Student: A glutamate on an acidic loop marks one edge of this site, on the Brix domain of the ribosome biogenesis protein BRX1 homolog from Drosophila melanogaster.

The target sequence is: QRVLVFSARGISHRDRHLMKDIKTLMPHHRPESKMERSKTLSVVNEMCEMKHCNKAMLFEGRRKRDLYMWISNTSGSTGPSAKFLIENIHTMAELKMTGNCLRGSRPLLSFDSKFDELPHLKLLKELFVQTYSVPNHHPKSQPFVDHVFTFTYLDKRIWFRNFQILSEDGGLSEVGPRYVMNPVKIFDGSFT

The starting minibinder is: MFPPHTLIANPEVIRKVAKAKSREEVEEIVAEEIKKNPERYEGLSETEVRIFYLAMANLEKRMQ

Computed backbone of the complex, before any changes:
């Protein structure tokens, strides 16, 4: 339903731009102020309950060099959750290639066939679908489907890209953002 | 199991569309997919679904 999208401290200016781009693609997100360093990650579950979110996407940095991203099913603190090291960021602005997807439009999701084969990728696919999909009932959206999120498995990493569909013949233009998710760990619970 | 309102491309259909030799074959592939899994495409016309699978097939070819 709703995804809490926010950061802890330590993210760079460029990391913040990526988070902003992702929020633009997720009209169903809810923002939150930066999480204090003194709080444990389990607090995110309580924040989700208060904000009526059943998913969380949390960005945390390390010395403004490394960016980690968490995605979690926070409903009832059941999990699963996953931590990724984010690599190879290209923001929408950096790609320079394009106009913008319609705000609030619903993406088509495309997954590499490995997401139906490898057990950990089957689990991640479920989590990605529940997180990145825009609800069908989103008000006043256009024919919605003017873009595609692609999740490609290569070199044990997951490549996210976003493409605009240009015409009735299926022409494509990459609009971004582009980033690579390197799985660090998958947890049975929400942030545990 | 995926939520019924989620737009997720079916990999089998992408492969079939990528190999199709005519517009008529693409239309047949898409019509059959909508018949088998109508809930996946709720709110979309057959034309919109065809366009999406053509886009996915184009992407598959670019990645090969």
């Amino acid at each position: 339903q709703r995804v809490l999208v926010f950061s802890a401290r330590g993210i760079s200016h460029r990391d913040r731009h990526l988070m902003k781009d992702i929020k633009t693609l997720m009209p169903h997100h809810r923002p939150e102020s930066k999480m204090e360093r003194s709080k444990t990650l389990s607090v995110v579950n309580e924040m989700c309950e208060m904000k009526h979110c059943n998913k969380a996407m949390l960005f945390e940095g390390r010395r403004k060099r490394d960016l980690y991203m968490w995605i979690s099913n926070t409903s009832g603190s059941t999990g699963p959750s996953a931590k990724f090291l984010i690599e190879n960021i290209h923001t929408m602005a950096e790609l320079k290639m394009t106009g913008n997807c319609l705000r609030g439009s619903r993406p088509l999701l495309s997954f590499d066939s490995k997401f139906d084969e490898l057990p950990h990728l089957k689990l991640l696919k479920e989590l990605f679908v529940q997180t990145y999909s825009v609800p069908n009932h989103h008000p006043k959206s256009q024919p919605f489907v003017d873009h595609v999120f692609t999740f490609t498995y290569l070199d044990k990493r997951i490549w996210f890209r976003n493409f605009q569909i240009l015409s009735e013949d299926g022409g494509l233009s990459e609009v971004g953002p582009r980033y690579v998710m390197n799985p660090v760990k998958i947890f049975d619970g929400s942030f545990t | 199991m995926f939520p019924p309102h989620t737009l997720i491309a079916n990999p089998e259909v992408i492969r079939k569309v990528a190999k199709a030799k005519s517009r008529e074959e693409v239309e047949e592939i898409v019509a059959e997919e909508i018949k088998k899994n109508p809930e996946r495409y709720e709110g979309l016309s057959e034309t919109e679904v065809r366009i999406f699978y053509l886009a996915m097939a184009n992407l598959e070819k670019r990645m090969q």

How do they fit together?

Tutor: All structures and outcomes here are computed predictions, not laboratory measurements. Binder positions run from 1 to 64, and residues numbered above 100 are the target's. In the binder's opening loop, Leu7 and Ala9 form backbone hydrogen bonds with Leu109. Its third helix lies across Leu108, Phe163, Ile165 and Leu172 and reaches that glutamate, Glu168. Each design is built on and compared with the best so far, the reference.

Student: What comes of arginine 23 to glutamate with isoleucine 51 to valine?

Tutor: The design ranks about the same, so the start remains the reference. Position 23, in the second helix, has no lasting target contact either way. In the third helix, the smaller Val51 rests against Glu168 just as isoleucine does.

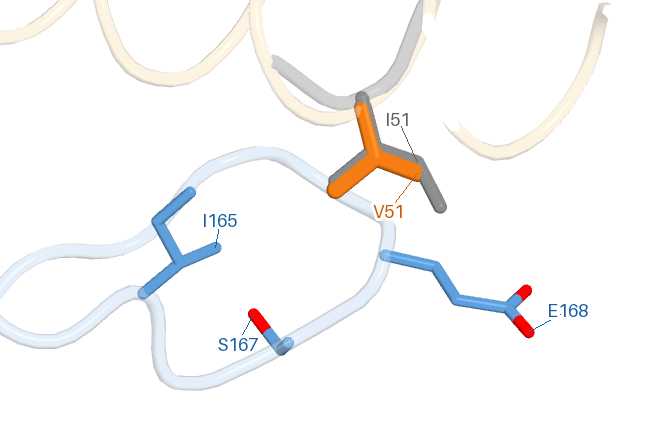
Isoleucine 51 to valine, with the old side chain gray, the new one orange, and target residues Ile165, Ser167 and Glu168 blue. Throughout, dashed lines are the polar contacts of just the one model drawn; the description keeps to bonds found in a majority of the models.

Student: And glutamate 42 to glutamine, leucine 44 to alanine and arginine 62 to isoleucine?

Tutor: The ranking hardly moves, and none is kept. Loop positions 42 and 44 only graze Arg106, before and after. Ile62 settles against Leu172, but the binder shifts and Phe2 leaves the target helix around Val129, so gains and losses may cancel.

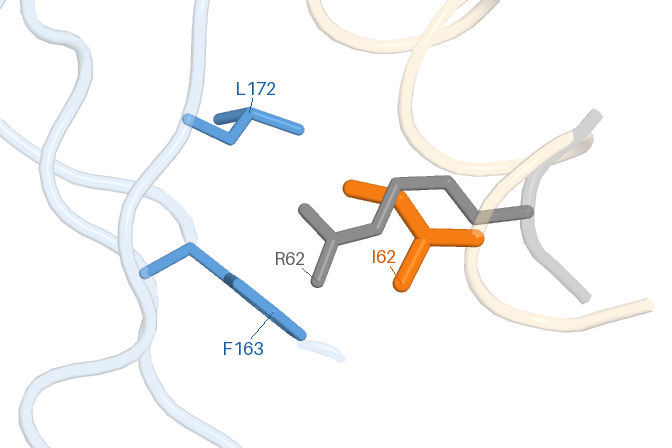
Arginine 62 to isoleucine, beside target residues Phe163 and Leu172.

Student: What about glutamate 48 to glutamine with isoleucine 51 to threonine?

Tutor: This design ranks better and becomes the reference. Gln48 brushes Phe144 and Val145 as well as Pro143, while Thr51 keeps the contact with Glu168. Removing a negative charge and placing a polar group beside an acidic loop could both help, but the contacts change too little to settle the cause.

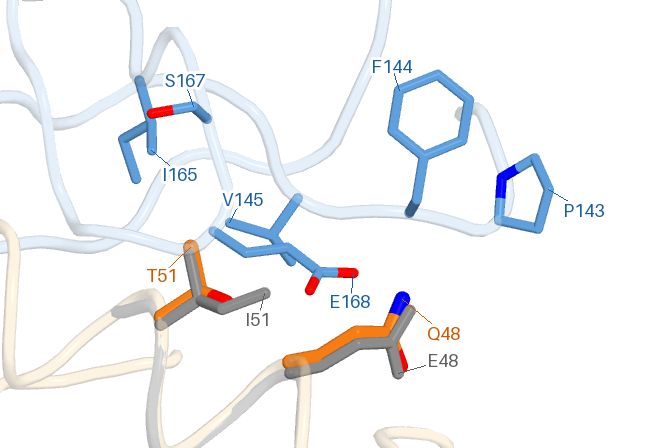
Isoleucine 51 to threonine and glutamate 48 to glutamine, with target residues Pro143, Phe144, Val145 and Glu168.

Student: How do phenylalanine 2 to proline, alanine 9 to asparagine and arginine 62 to methionine fare?

Tutor: They rank level with the reference, which stays. Asn9 keeps alanine's backbone bond to Leu109 and adds a hydrogen bond to the Phe111 backbone. Positions 2 and 62 make little contact in either form, while Thr6, Leu7 and Ile8 each lose some packing, perhaps offsetting the new bond.

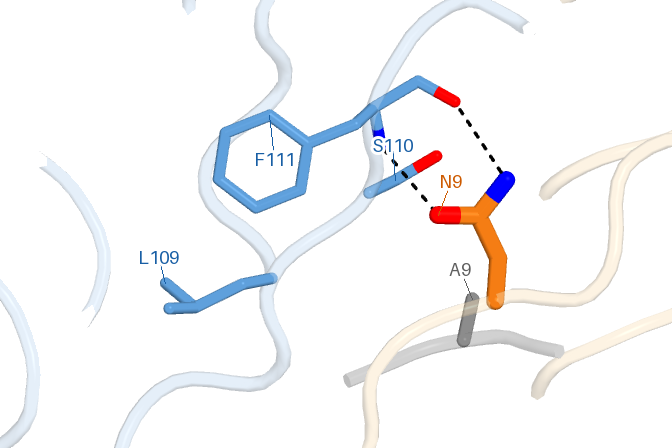
Alanine 9 to asparagine, beside target residues Leu109, Ser110 and Phe111.

Student: What of isoleucine 8 to valine, glutamate 27 to arginine and threonine 47 to lysine?

Tutor: There is no real change in rank, so nothing carries forward. Val8 still meets Phe111 and Val129 and adds Leu109, while position 27 stays off the interface. Lys47 turns a glancing contact with Glu168 into a salt bridge, but Thr6 and Leu7 lose packing.

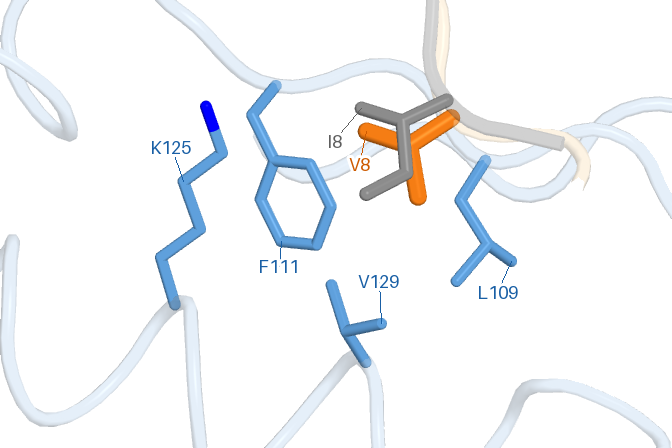
Isoleucine 8 to valine, among target residues Leu109, Phe111, Lys125 and Val129.

Student: And alanine 9 to asparagine with methionine 63 to leucine?

Tutor: That ranks worse and is dropped. Asn9 again bonds to the Phe111 backbone. Near the end of the third helix, Leu63 leans on Arg161, which methionine only skims, while Ala55 loses Leu172 and Leu7 loses Val145. The branched leucine may seat the helix less well, though neither mutation is tested alone.

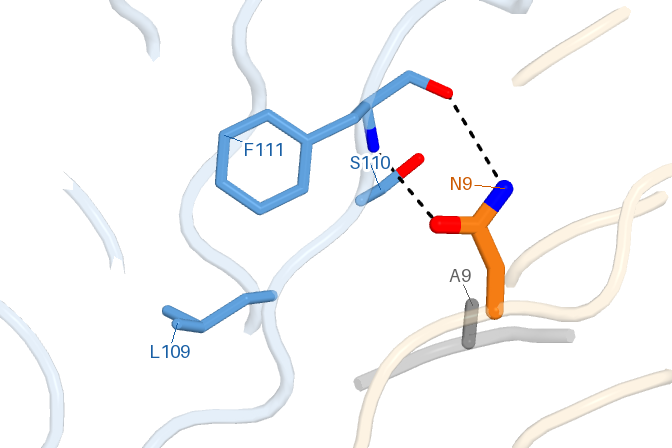
Alanine 9 to asparagine, along the target's Leu109, Ser110 and Phe111.

Student: What happens with methionine 1 to glutamine, threonine 51 to valine and phenylalanine 52 to tyrosine?

Tutor: The design ranks worse, and the reference holds. Gln1 gains a backbone bond to Glu126, and Tyr52 keeps Leu108 while bonding to the Val145 backbone. Val51 still touches Glu168 but lacks threonine's hydroxyl. That loss, or Ile8 parting from Phe111, may outweigh the additions.

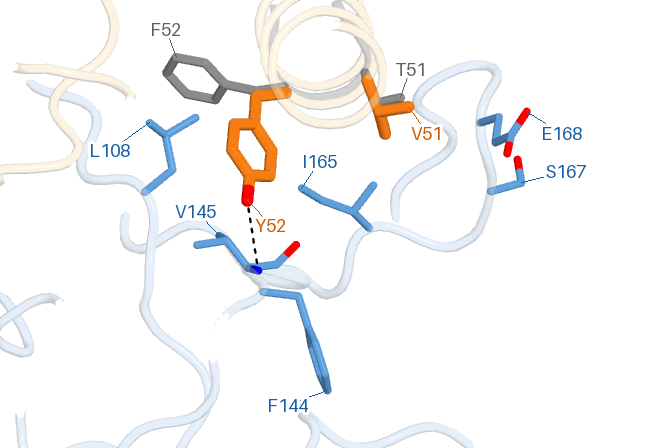
Phenylalanine 52 to tyrosine and threonine 51 to valine, with target residues Leu108, Val145, Ile165 and Glu168.

Student: How about threonine 47 to lysine, asparagine 58 to leucine and methionine 63 to arginine?

Tutor: It ranks much the same and is set aside. Lys47 forms a salt bridge with Glu168, as does Arg63 with Glu174. However, Arg63 also approaches the like-charged Arg161, and Leu58 cannot make asparagine's hydrogen bond to the Gly170 backbone. These effects plausibly balance.

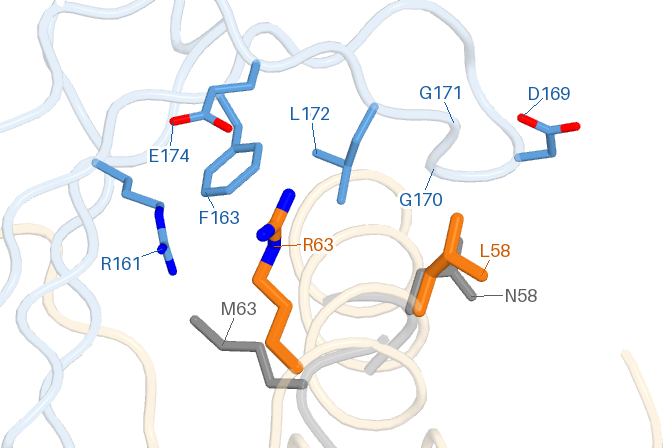
Methionine 63 to arginine and asparagine 58 to leucine, with target residues Arg161, Phe163, Gly170 and Glu174.

Student: And phenylalanine 2 to proline, leucine 44 to tyrosine and phenylalanine 52 to asparagine?

Tutor: Together they rank worse, so none is retained. Pro2 and Tyr44 gain only faint contact with Arg106. Asn52 still meets Leu108, but a small polar amide probably covers that leucine less well than an aromatic ring. The binder also shifts, with Thr6, Leu7 and Ile8 losing contacts.

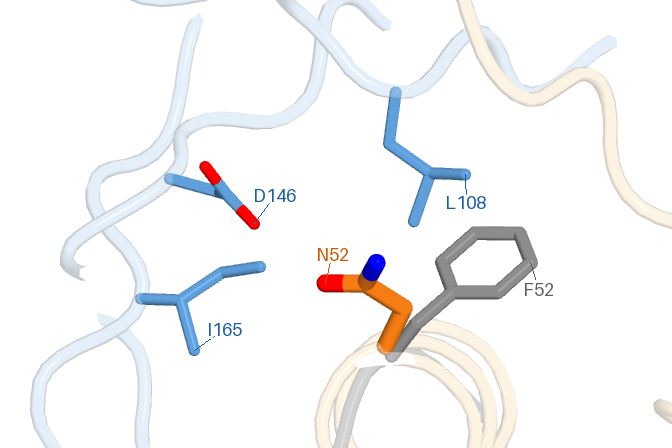
Phenylalanine 52 to asparagine, near target residues Leu108, Asp146 and Ile165.

Student: What about histidine 5 to glycine, alanine 9 to asparagine and leucine 59 to alanine?

Tutor: This ranks far better and is the new reference. Where histidine only grazes Asn136, Gly5 pairs its backbone with Pro107 and Leu109. Position 9 moves from Leu109 to bond with Ser110, Phe111 and Ser113. Ala59 keeps Phe163 but gives up Leu172. Glycine's flexibility and alanine's smaller bulk may let the binder reseat along the target strand. Asn9 brings no gain in its earlier combinations, so it seems insufficient alone.

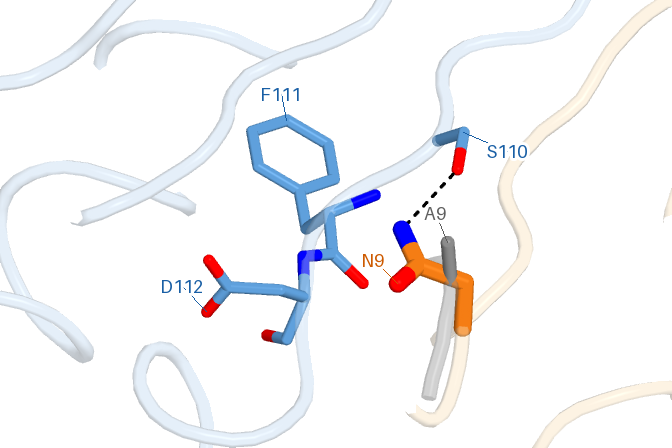
Alanine 9 to asparagine, with the old binder laid onto the new pose beside target residues Ser110, Phe111 and Asp112.

Student: What comes of methionine 1 to glycine, glutamine 48 to arginine and phenylalanine 52 to tyrosine?

Tutor: The design ranks slightly better, and all three carry forward. Gly1 gives up methionine's contact with Asp146, and position 48 has no steady partner either way. The ring at 52 moves from Ser110 to Leu108 and Val145, possibly a better hydrophobic match. As the binder shifts, Pro4 gains Pro135 and Asn136.

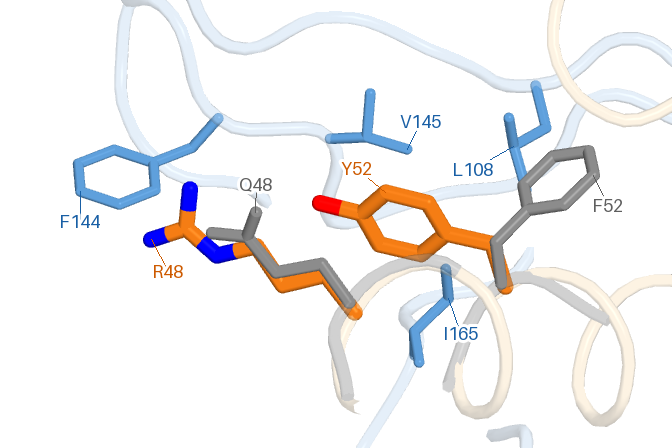
Phenylalanine 52 to tyrosine and glutamine 48 to arginine, with the old binder laid onto the new pose near target residues Leu108, Phe144 and Val145.

Student: And proline 4 to tyrosine, glycine 5 to tryptophan and tyrosine 52 to methionine?

Tutor: They rank about even with the reference, which stands. Tyr4 retains Arg106, and Met52 covers Leu108 and Val145 as tyrosine does. Trp5 trades glycine's backbone pairing with Leu109 for a side-chain hydrogen bond and lies against Leu108, Phe111 and Val129. That packing may compensate for lost flexibility.

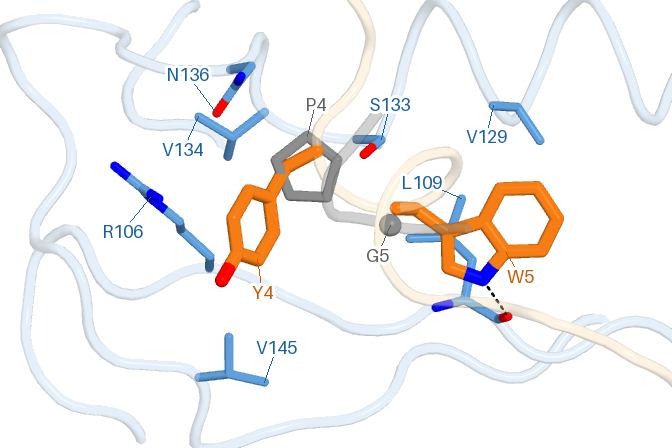
Proline 4 to tyrosine and glycine 5 to tryptophan, with target residues Arg106, Leu109, Val129 and Val134.

Student: How do threonine 51 to asparagine, alanine 55 to tryptophan and asparagine 58 to histidine do?

Tutor: They rank far worse and are discarded. The binder cannot be placed reliably, so its new contacts are unknown. In the reference, Thr51 and Asn58 bond to the backbones of Glu168 and Gly170, and Ala55 sits against Ile165. Tryptophan may be too bulky there, and both bonds may be disrupted.

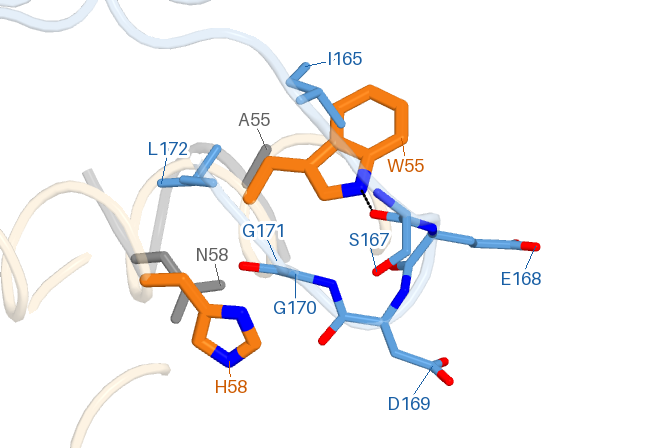
Alanine 55 to tryptophan and asparagine 58 to histidine, with target residues Ile165, Glu168, Gly170 and Leu172.

Student: What of glutamate 27 to arginine, arginine 48 to glutamine and threonine 51 to valine?

Tutor: This design also ranks far worse, leaving the reference in place. Positions 27 and 48 have little or no contact before or after. Valine resembles threonine in shape and still touches Glu168, but loses the hydrogen bond to its backbone. That is the likeliest cause, although the binder also moves and Pro4 loses its packing.

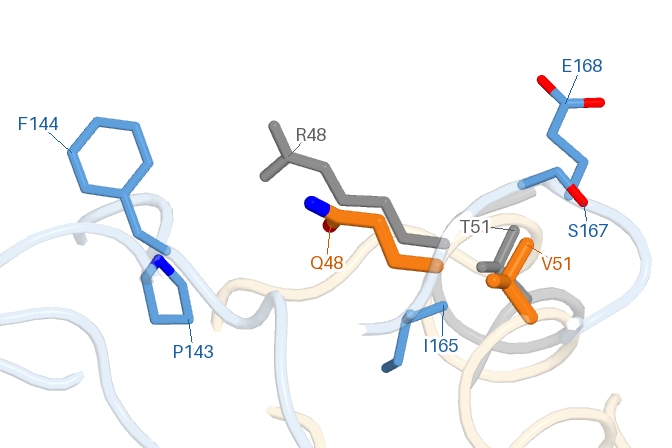
Threonine 51 to valine and arginine 48 to glutamine, with target residues Pro143, Phe144 and Glu168.

Student: And arginine 48 to methionine with methionine 63 to arginine?

Tutor: The rank is essentially unchanged, and neither is adopted. Position 48 still lacks a steady contact. In the reference, Met63 lies across Ser110, Phe111, Asp112, Thr150 and Thr152. Arginine covers much of that patch and hydrogen bonds to Ser110 and Thr152, so another long side chain appears to serve.

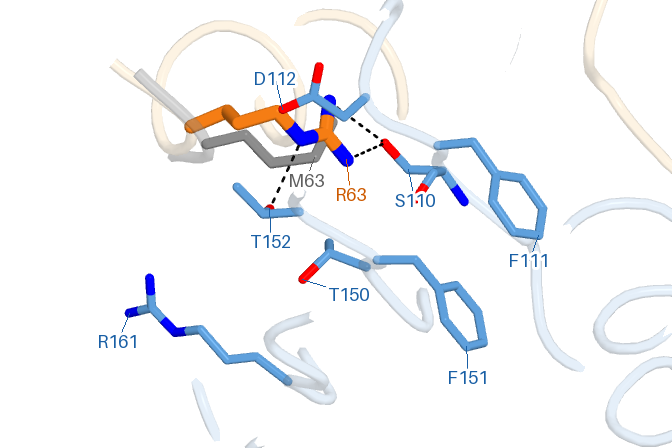
Methionine 63 to arginine, with target residues Ser110, Phe111, Asp112 and Thr152.

Student: What about proline 3 to serine with methionine 63 to valine?

Tutor: That pair ranks worse and is not kept. Proline only skims Ser133, whereas Ser3 pairs its backbone with Val134, but neighbouring Pro4 loses its packing. Val63 reaches only Thr152, suggesting it is too short for the patch. Either mutation could contribute.

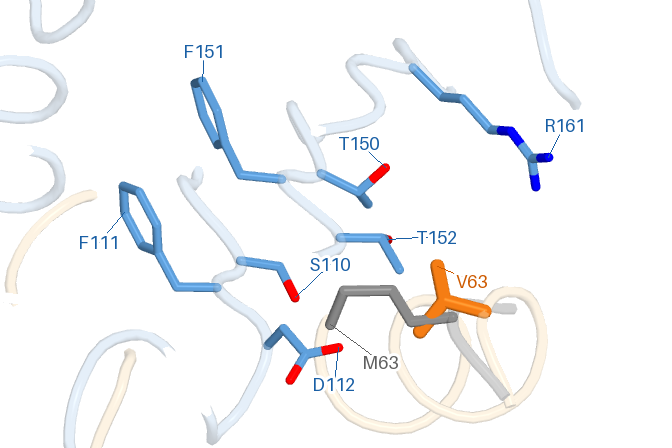
Methionine 63 to valine, with target residues Ser110, Asp112, Thr150 and Thr152.

Student: How about proline 4 to glycine, threonine 47 to lysine and alanine 59 to leucine?

Tutor: The result ranks far worse, so the reference stays. Gly4 gives up proline's packing against Arg106, Pro135 and Asn136, while Lys47 adds its salt bridge to Glu168. Leu59 presses on Phe163 and Leu172, where alanine only skims the sheet, and Gly5 loses its backbone bonds. The added bulk may displace the binder, though a looser loop could also matter.

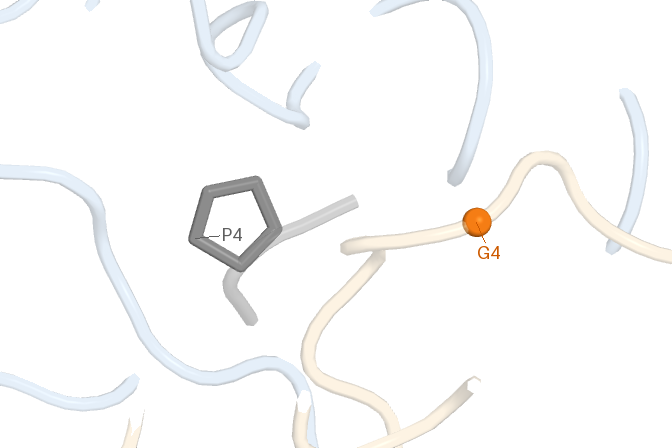
Proline 4 to glycine, with the old binder laid onto the new pose and no target residue near enough to draw.

Student: And threonine 51 to valine, tyrosine 52 to phenylalanine and alanine 59 to leucine?

Tutor: These rank far worse too and are dropped. Val51 loses the bond to the Glu168 backbone, Phe52 keeps Leu108 but leaves Val145, and Leu59 again meets Phe163 and Leu172. The binder shifts and Pro4 loses its partners. The missing hydroxyl and the larger residue at 59 are both plausible causes.

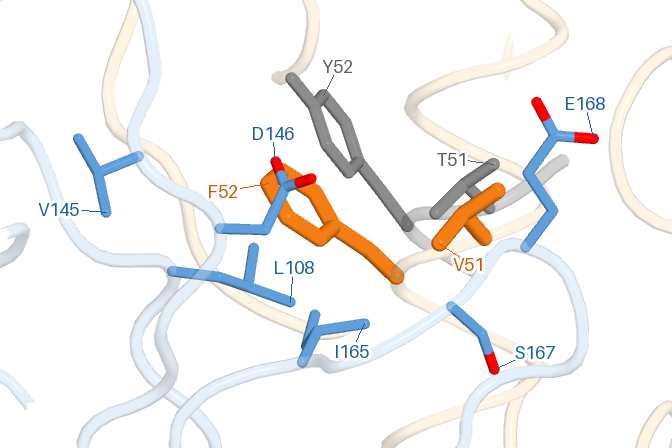
Threonine 51 to valine and tyrosine 52 to phenylalanine, with target residues Leu108, Val145, Ile165 and Glu168.

Student: Which design is best overall?

Tutor: The standing reference, which ranks far better than the start and has a confidently predicted interface. It carries Gly1, Gly5, Asn9, Arg48, Thr51, Tyr52 and Ala59.

Its sequence is: GFPPGTLINNPEVIRKVAKAKSREEVEEIVAEEIKKNPERYEGLSETRVRTYYLAMANAEKRMQ

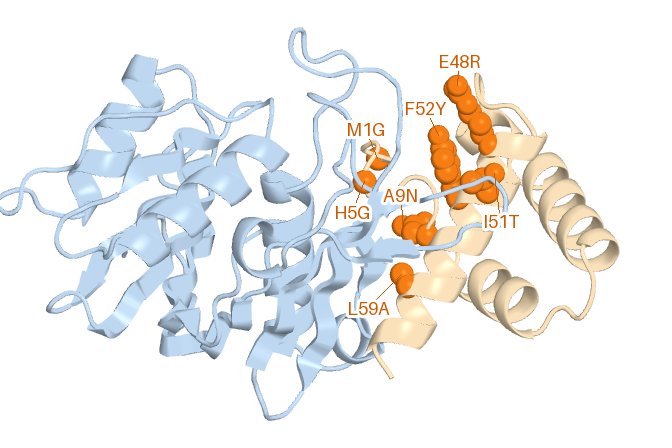
The whole final complex, with the target pale blue, the binder pale orange and side chains that differ from the start as orange spheres.

Student: So what does this target want from a binder?

Tutor: The predictions favor an opening loop that hydrogen bonds to the backbone of target Leu109, with Pro4 against Arg106, Pro135 and Asn136, Thr6 on Val129 and Ile8 on Leu108. Glycine suits position 5, although tryptophan is tolerated in one combination.

On the third helix, they favor small polar side chains, Thr51 and Asn58, that bond to the acidic loop's backbone. Position 52 suits a sizeable, largely hydrophobic residue over Leu108 and Val145, positions 55 and 59 suit alanine, and position 63 suits a long methionine or arginine.

Since the mutations come in groups, these preferences are inferences. The predictions argue against valine at 51 or 63, asparagine at 52 and bulk at 55 or 59, and no design with a salt bridge from position 47 to Glu168 ranks better.